# Reading a Binding Site Around an Exposed Arginine: A Minibinder on a Cadherin-like Beta Sandwich

An arginine dominates this site. It sits in a loop beside a greasy strand, and its positive charge invites an acidic partner from any protein that docks here. The target that carries it is a cadherin-like beta sandwich domain-containing protein from Actinomycetes, and the partner is a 94-residue minibinder.

Target sequence: MAKPLSIIPRIRGSIVPKNFKTISVTVSAGASTGTATVTAGSLVLGIYPAGNQDQFVDNVAISSTTLTVTLAANATAANQYKVTILEP

Starting binder sequence: GSKLVVDIFALNLDTGKWRKYELIIYSDGTVKAYRIDDNGNKTPLPVDPEEVNEAIKNGYYSSRSLSFDDEEDQYVIAAAATAYMEDKGLFDSD

The predicted pose of the binder on its target:
């Protein structure tokens, strides 16, 4: 299906370029949270659905190296999200 | 600034081959995207500016307007548009 790609985007003309990237976060069926490991100091830029979506996203937060997606209710099937982050 | 340009380097992990793309997002809502070949020639990609701008809006869950002059907002815009293009499979090629 999808090709195994590594995507490296850069804003042209940035004096001090920072890395930004998209990570995948899965919230398993029956769970209300899903996590991913990030570099400490990362910031959430946005979140996008990537497949099955059966609950609203309540919160996306980073604490130290852990990014957590929290849904408003337990997922009925596995939900997948793409989360954009800015690294320090 | 009236526009934001994102250079995108895509590495095919199976072949080790690089592809280069250019994504241009204008403050008036215009969006252009190109694949850049090894000779520097640009081939337009099929991008729908309304879908890209909707992705930018939906991926930023604050109601505030994004400014093309604000560095943090530039990253929000660039990351949203890049994620959208990746999701549409526009970087999938040999």
């Amino acid at each position: 299906m999808a090709k195994p790609l590594s995507i490296i985007p850069r804003i042209r003309g940035s004096i001090v370029p920072k890395n930004f990237k998209t990570i995948s976060v899965t919230v398993s069926a029956g769970a209300s949270t899903g996590t991913a490991t990030v570099t400490a100091g990362s910031l959430v830029l946005g979140i996008y659905p990537a497949g099955n979506q059966d609950q609203f996203v309540d919160n996306v937060a980073i604490s130290s190296t852990t990014l957590t997606v929290t849904l408003a209710a337990n997922a009925t099937a596995a939900n997948q999200y793409k989360v954009t982050i800015l690294e320090p | 600034g009236s526009k934001l340009v994102v250079d995108i380097f895509a590495l095919n992990l199976d072949t080790g081959k690089w592809r280069k793309y250019e994504l241009i997002i204008y403050s008036d809502g215009t969006v252009k995207a190109y694949r850049i070949d090894d000779n520097g020639n640009k081939t337009p990609l099929p991008v729908d500016p309304e879908e890209v701008n909707e992705a930018i809006k939906n991926g930023y869950y604050s109601s505030r307007s994004l400014s093309f002059d604000d560095e943090e907002d530039q990253y929000v815009i660039a990351a949203a548009a890049t994620a959208y293009m990746e999701d549409k499979g526009l970087f999938d090629s040999d």

The arginine is target Arg12. In the starting model, binder residues Asp7 and Glu22 both form salt bridges with it. Asp7 belongs to the binder's first strand, which runs along target residues 4 to 12 and is held there largely by backbone hydrogen bonds. Beside it lies the binder's second helix. Its Tyr75 settles among target Ile11, Lys18, Phe20, Leu45 and Leu86, while Ala78 and Ala79 lie against Phe20. Farther along, target Ile47 and Tyr48 meet a binder loop and the helix residue Ala80.

Structures and binding effects alike are computed, the latter from how a structure prediction model scores each interface; nothing here is measured, and whether any of these designs really binds is unknown. Each trial makes one change to the best design so far and is compared with that design.

## Trial 1: p.Asp7Asn

With p.Asp7Asn, the predicted affinity of the binder for the target falls. The change is not kept. Asp7, in the first strand, makes a backbone hydrogen bond with target Arg10 and a salt bridge with target Arg12. Asn7 keeps the backbone bond but loses the salt bridge. Asparagine is close to aspartate in size but carries no charge, so the lost attraction to Arg12 is the likely reason for the decline.

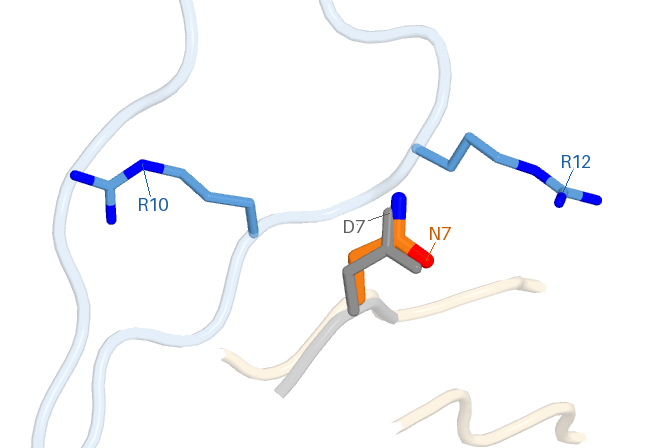
Close-up of p.Asp7Asn beside target Arg10 and Arg12, with the old side chain in gray, the new one in orange and the target's residues in blue. Throughout, dashed lines are the polar contacts of just the one model drawn; only those that persist from model to model count as bonds in the text.

## Trial 2: p.Asp7Tyr

Predicted binding of the binder after p.Asp7Tyr is far worse than that of the best design so far, which therefore still has Asp7. That aspartate pairs with target Arg12 through its charge and with target Arg10 through its backbone. With Tyr7, the model no longer places the binder reliably, so no individual contact can be trusted. Tyrosine is both uncharged and much bulkier than aspartate; either property may contribute, and this trial cannot separate them.

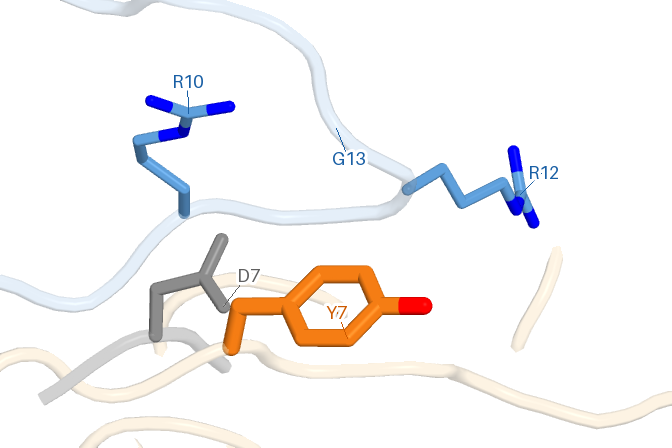
Close-up of p.Asp7Tyr with target Arg10, Arg12 and Gly13.

## Trial 3: p.Ala79Ile

In silico, the p.Ala79Ile variant's affinity declines steeply relative to the best design so far, and the change is set aside. Ala79 is on the second helix, where its small side chain rests against target Phe20 and Thr84. Once isoleucine replaces it, the predicted docking becomes unreliable. Isoleucine is just as nonpolar but larger, which suggests that the space between helix and target is too tight for the extra bulk.

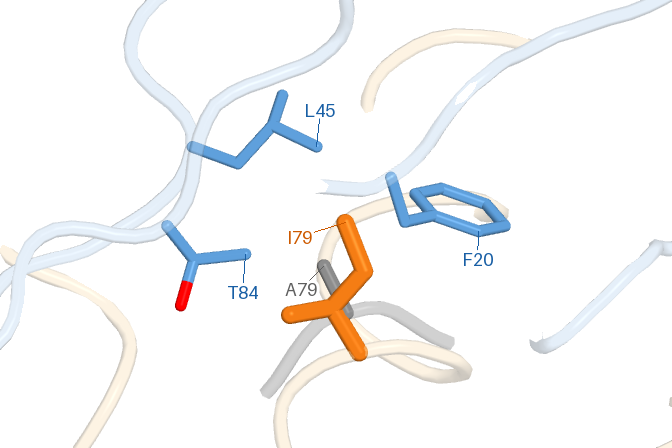
Close-up of p.Ala79Ile with target Phe20, Leu45 and Thr84.

## Trial 4: p.Pro44Glu

Looking at p.Pro44Glu, the predicted binding verdict is neutral, and the best design so far stays unchanged. Pro44 lies in the binder's fourth strand and has no lasting contact with the target. Glu44 has none either. Elsewhere, binder Tyr61 comes to rest against target Val44, with no visible benefit to the prediction. A position this remote from the target probably has little direct say in binding.

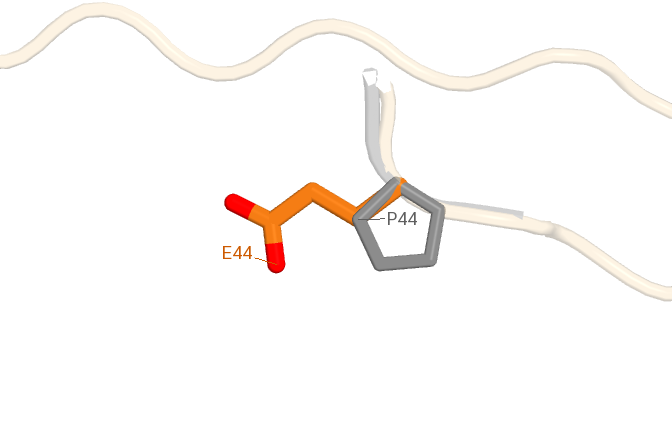
Close-up of p.Pro44Glu, with no target residue near enough to be drawn.

## Trial 5: p.Ala80Ile

Entry for p.Ala80Ile: relative to the best design so far, predicted binding deteriorates, and Ala80 is retained. This helix residue sits against the ring of target Tyr48. Ile80 gives up that contact and only grazes target Gly46 and Thr84. Other binder residues fill in: Ala55 and Tyr84 move against Tyr48, and Glu86 forms a salt bridge with target Lys82. These gains do not rescue the prediction. The larger side chain may disturb a close fit, though the contacts alone do not settle it.

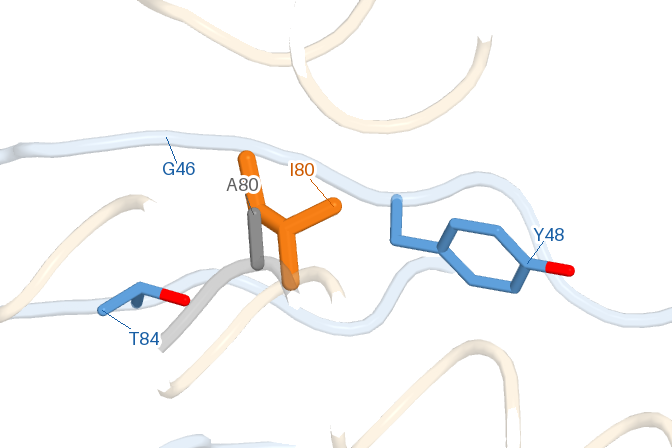
Close-up of p.Ala80Ile with target Gly46, Tyr48 and Thr84.

## Trial 6: p.Leu11Met

With p.Leu11Met, the predicted affinity of the binder for the target stays where it was, so Leu11 remains. This first-strand residue meets target Ser6 through a backbone hydrogen bond, and Met11 makes the same bond. Leucine and methionine are both nonpolar and similar in size. Since the recorded contact belongs to the backbone, it is plausible that this exchange of side chains matters little.

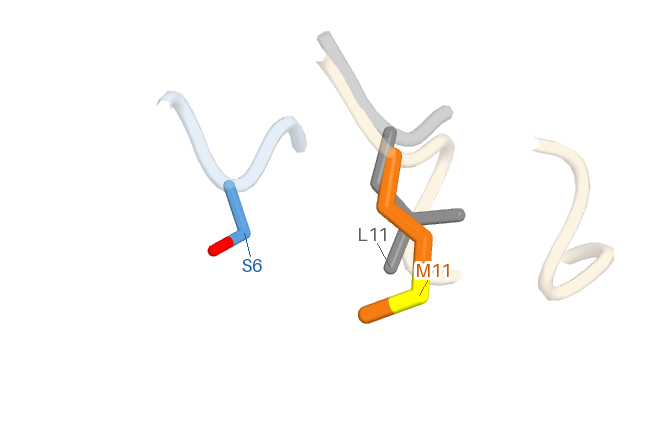
Close-up of p.Leu11Met with target Ser6.

## Trial 7: p.Ala78Ile

Predicted binding of the binder after p.Ala78Ile is far worse than that of the best design so far, and the change goes no further. Ala78 faces the target from the second helix, touching target Ile11 and Phe20. With isoleucine there, the model finds no dependable placement for the binder. The new side chain suits a greasy surface in polarity but not, it seems, in size.

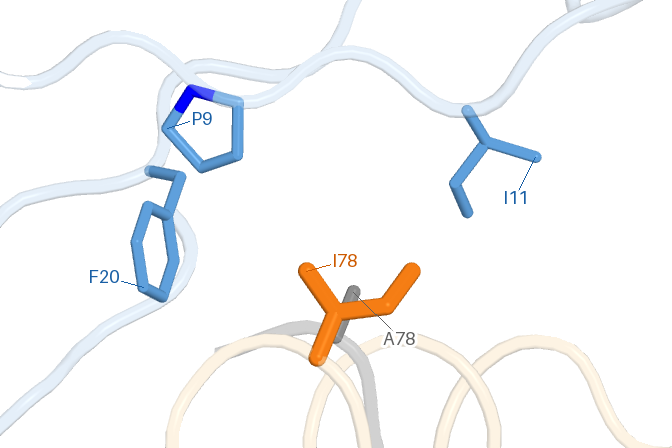
Close-up of p.Ala78Ile with target Pro9, Ile11 and Phe20.

## Trial 8: p.Ala79Glu

In silico, the p.Ala79Glu variant's affinity drops far below that of the best design so far, which keeps Ala79. The alanine's contacts are with target Phe20 and Thr84. Glutamate leaves the complex without a trustworthy predicted arrangement. It is longer than alanine and also brings a negative charge toward a largely nonpolar patch. Size and charge could both work against it.

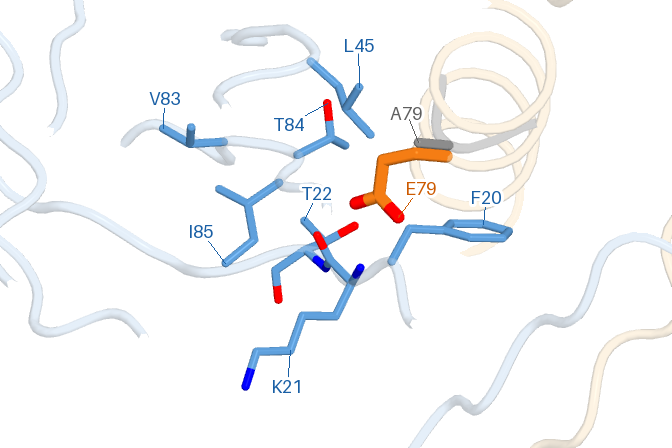
Close-up of p.Ala79Glu, laid onto the earlier design's pose, with target Phe20, Lys21, Thr22, Leu45, Val83, Thr84 and Ile85.

## Trial 9: p.Ala78Thr

Looking at p.Ala78Thr, the predicted binding verdict is strongly unfavorable, and the alanine stays. Ala78 lies against target Ile11 and Phe20. Threonine is only modestly larger, yet the modelled complex again loses its well-defined docking. Threonine also adds a polar hydroxyl near two nonpolar residues, so the cause may be size, polarity or both.

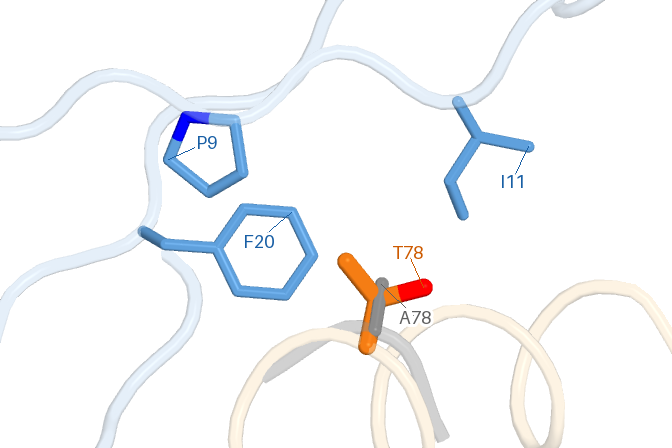
Close-up of p.Ala78Thr with target Pro9, Ile11 and Phe20.

## Trial 10: p.Ala79Phe

Entry for p.Ala79Phe: relative to the best design so far, predicted binding deteriorates severely, and the change is discarded. Ala79 touches target Phe20 and Thr84 at close range. An aromatic ring could in principle stack on Phe20, but with Phe79 the model cannot settle on a docked arrangement. Phenylalanine is far bulkier than alanine, and lack of room is the simplest reading.

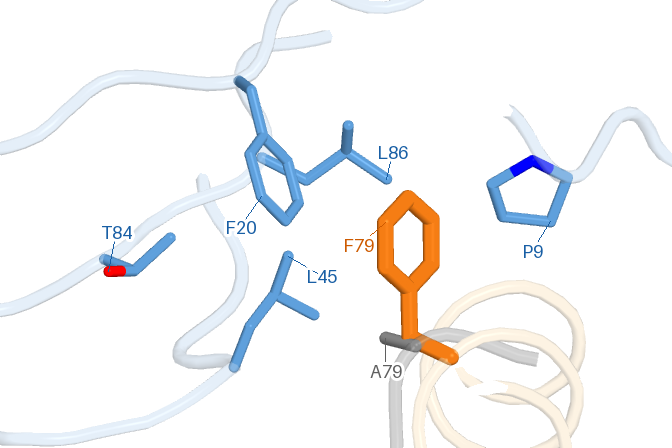
Close-up of p.Ala79Phe with target Pro9, Phe20, Leu45, Thr84 and Leu86.

## Trial 11: p.Phe9Trp

With p.Phe9Trp, the predicted affinity of the binder for the target rises, and this variant becomes the best design so far. Phe9, in the first strand, makes a backbone hydrogen bond with target Ile8. Trp9 preserves that bond, and its side chain also lies against target Arg10. Tryptophan offers a larger aromatic surface than phenylalanine, which may be what adds this contact. Trp9 is carried into what follows.

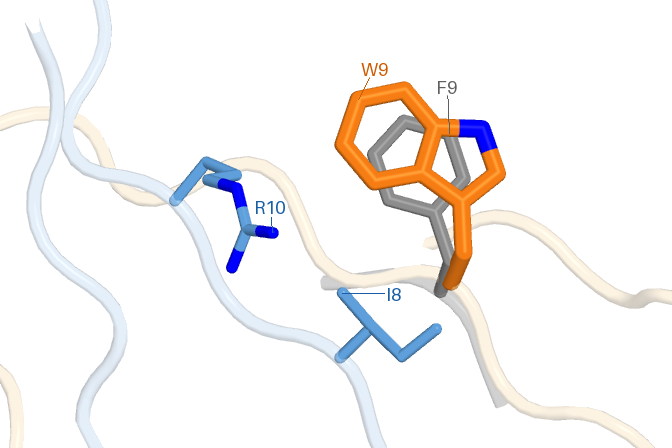
Close-up of p.Phe9Trp with target Ile8 and Arg10.

## Trial 12: p.Val5Arg

Predicted binding of the binder after p.Val5Arg is worse than that of the best design so far, so Val5 is kept. Val5 forms a backbone hydrogen bond with target Arg12 and rests against it. Arg5 retains both contacts but sets a second positive charge close to the first. The salt bridge between binder Asp87 and target Lys82 also disappears. Repulsion between like charges is the likely main cost, although the lost salt bridge may add to it.

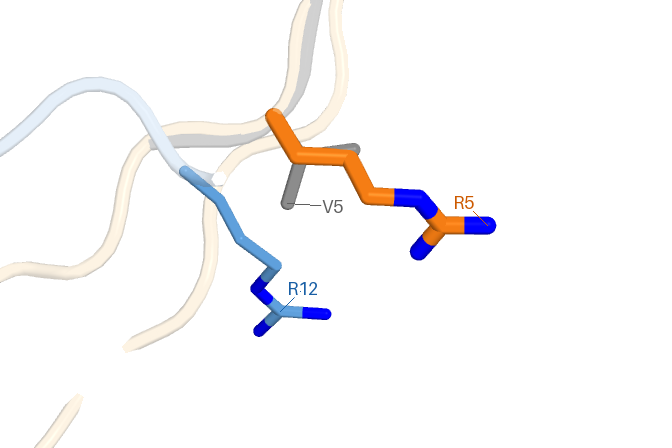
Close-up of p.Val5Arg with target Arg12.

## Trial 13: p.Val5Ala

In silico, the p.Val5Ala variant's affinity is on par with that of the best design so far, which continues with Val5. The smaller Ala5 keeps the valine's backbone hydrogen bond with target Arg12 and still touches that residue. Binder Glu22 also comes to lie against Arg12. Alanine is uncharged, like valine, so the position appears to tolerate a loss of bulk as long as no positive charge is introduced.

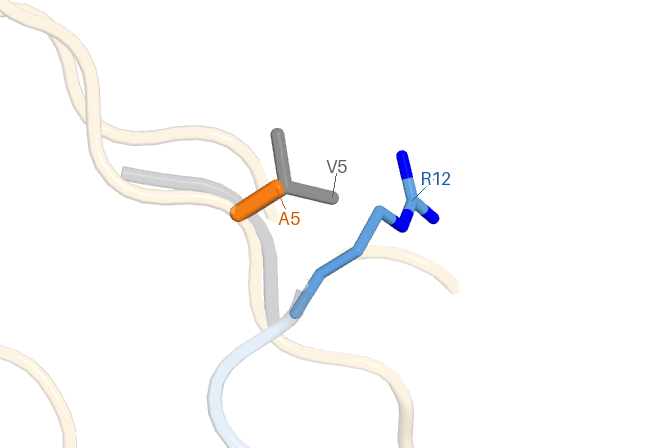
Close-up of p.Val5Ala with target Arg12.

## Trial 14: p.Val6Leu

Looking at p.Val6Leu, the predicted binding verdict is unfavorable, and the change is not adopted. Val6, in the first strand, sits against target Pro9. Leu6 trades that neighbor for target Ile11. Both side chains are nonpolar, so polarity does not account for the result. Leucine's greater size may fit less well here, but the contacts show only a shift and do not explain the loss.

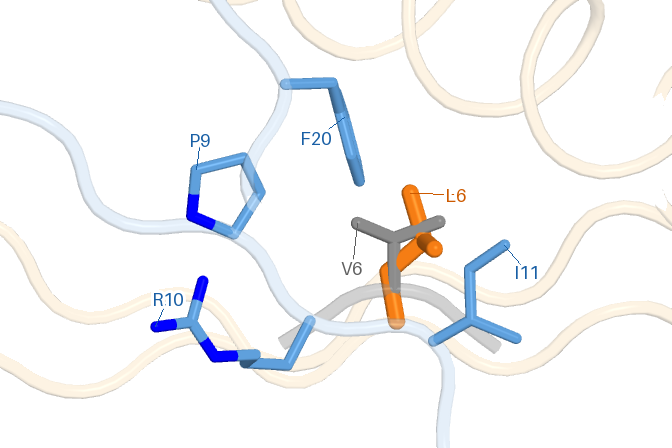
Close-up of p.Val6Leu with target Pro9, Arg10, Ile11 and Phe20.

## Trial 15: p.Gly59Asp

Entry for p.Gly59Asp: relative to the best design so far, predicted binding deteriorates greatly, and Gly59 remains. This glycine is in a binder loop, only loosely in touch with target Ile47 and Tyr48. Asp59 instead presses against target Gly46. The change adds both bulk and a negative charge, and no listed contact partners that charge. Either may be harmful, but the contacts alone do not account for so large a drop.

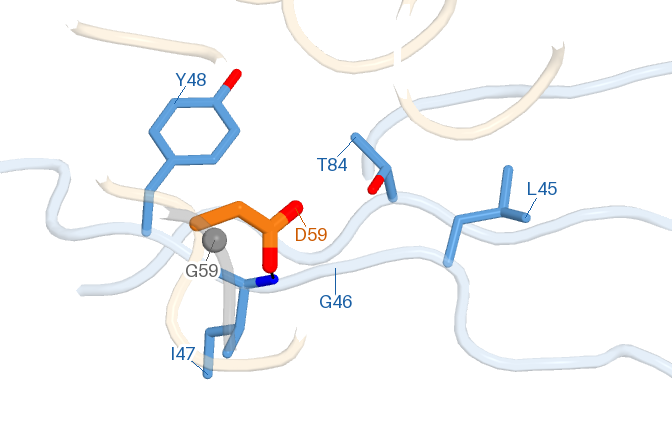
Close-up of p.Gly59Asp with target Leu45, Gly46, Ile47, Tyr48 and Thr84.

## Trial 16: p.Ala55Met

With p.Ala55Met, the predicted affinity of the binder for the target rises, and Met55 joins Trp9 in the best design so far. Ala55, on the binder's first helix, has only a passing contact with target Tyr48. Met55 lies firmly against it. The longer nonpolar side chain probably covers more of the aromatic residue. The salt bridge between binder Asp87 and target Lys82 is absent from this model, yet the overall prediction still improves.

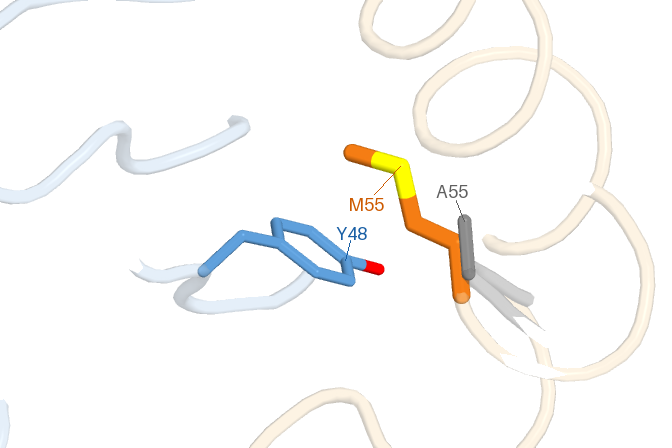
Close-up of p.Ala55Met with target Tyr48.

## Trial 17: p.Tyr60Met

Predicted binding of the binder after p.Tyr60Met is on par with that of the best design so far, so Tyr60 stays. This loop tyrosine touches target Ile47, Val57, Asp58, Asn59 and Val60, and its side chain hydrogen-bonds to the backbone of Asp58 and Asn59. Met60 keeps only the contacts with Ile47 and Val57. Methionine cannot replace the tyrosine's hydroxyl, but the remaining nonpolar contact may be enough; the lost contacts leave no clear mark on the prediction.

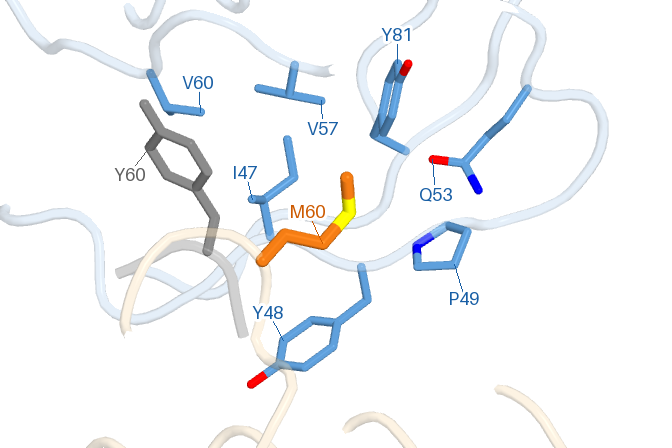
Close-up of p.Tyr60Met with target Ile47, Tyr48, Pro49, Gln53, Val57, Val60 and Tyr81.

## Trial 18: p.Val76Ala

In silico, the p.Val76Ala variant's affinity is level with that of the best design so far, and Val76 is retained. Val76 leans on target Leu45 from the second helix. Ala76, though smaller, still reaches the same leucine. Both residues are nonpolar, and the preserved contact fits the unchanged prediction.

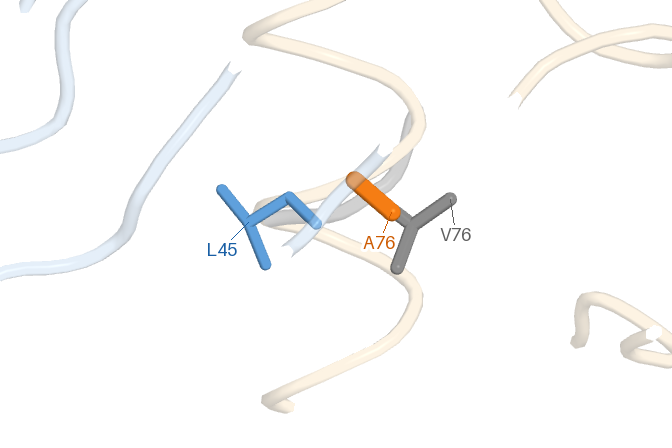
Close-up of p.Val76Ala with target Leu45.

## Trial 19: p.Asn12Leu

Looking at p.Asn12Leu, the predicted binding verdict is favorable, and the variant becomes the best design so far. Asn12, near the end of the first strand, only skims target Lys3, Pro4 and Leu5. Leu12 has no lasting target contact of its own. Its neighbors rearrange instead: Ala10 meets Pro4, while Leu11 rests against Leu5 and gains a backbone hydrogen bond with it. In exchange, Leu13 loses its backbone bond and its contact with Pro4, and Asp14 also leaves Pro4. The benefit therefore seems indirect, perhaps through a better-seated strand, but the contacts do not prove it.

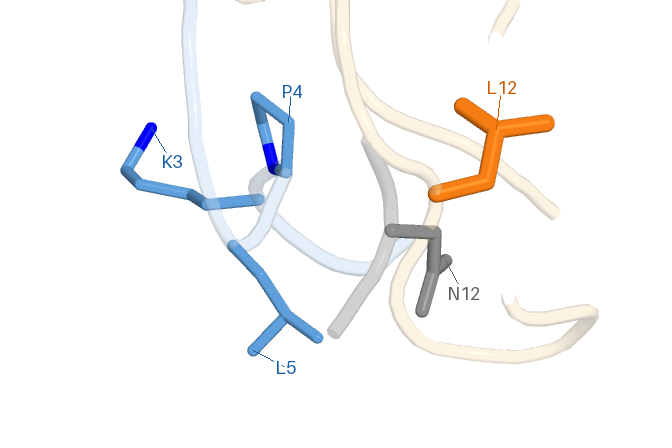
Close-up of p.Asn12Leu with target Lys3, Pro4 and Leu5.

## The final design

The overall best is the design from the last trial, which combines p.Phe9Trp + p.Ala55Met + p.Asn12Leu.

Final binder sequence: GSKLVVDIWALLLDTGKWRKYELIIYSDGTVKAYRIDDNGNKTPLPVDPEEVNEMIKNGYYSSRSLSFDDEEDQYVIAAAATAYMEDKGLFDSD

Its predicted binding is far better than that of the starting design, and its interface is modelled with confidence. The salt bridges from Asp7 and Glu22 to target Arg12 are present, as is the one from Asp87 to target Lys82. Met55 still lies against target Tyr48. Trp9 keeps its backbone bond to target Ile8, although its side-chain contact with Arg10 no longer appears. Near the binder's end, Asp92 forms a salt bridge with target Lys3, and Ser93 makes a backbone hydrogen bond with target Ala2. Neither contact is listed for the start, and neither can be credited to any single change.

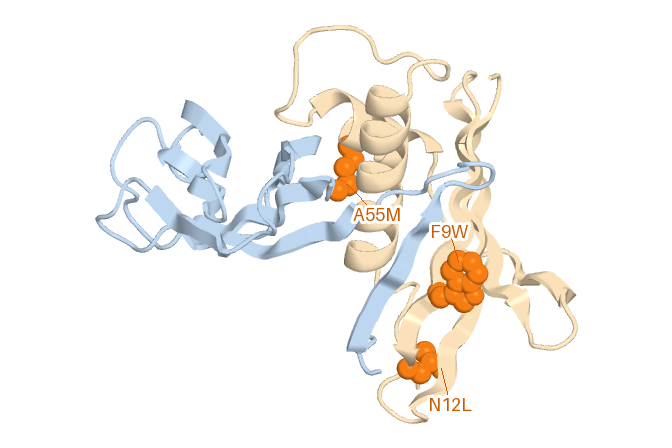
The whole final complex, with the target in pale blue, the binder in pale orange, and the side chains that differ from the start shown as orange spheres.

## What this target wants from a binder

The predictions favor an acidic residue opposite target Arg12. At binder position 7, aspartate outperforms both asparagine, which lacks only the charge, and tyrosine, which also adds bulk. Next to it, position 5 accepts valine or alanine about equally, but arginine is disfavored, in keeping with its like charge.

Where the second helix crosses target Ile11, Phe20 and Thr84, they favor alanine. At position 78, isoleucine and threonine are both strongly disfavored; at position 79, so are isoleucine, glutamate and phenylalanine. Every replacement tried there is larger than alanine, so tight space is the common thread, though polarity or charge may add to the harm in some. Position 80 also prefers alanine to isoleucine, by a smaller margin. Bulk is not unwelcome everywhere on this helix: Tyr75 fills a nonpolar pocket in the models, although no trial tests it.

Target Tyr48 rewards a longer nonpolar side chain reaching it from position 55, where methionine is favored over alanine. Nearby, glycine at position 59 is much preferred to aspartate, the only alternative tried.

Along the first strand, the backbone pairing with the target deserves protection. Tryptophan is favored over phenylalanine at position 9, valine over leucine at position 6, and leucine over asparagine at position 12, where the help appears to come through neighboring residues. Positions 11, 60 and 76 tolerate the single replacements tried, and position 44 lies away from the interface. For a new binder, the predictions favor matching Arg12 with negative charge, keeping the helix face small where it meets Phe20, and spending added nonpolar bulk near Tyr48.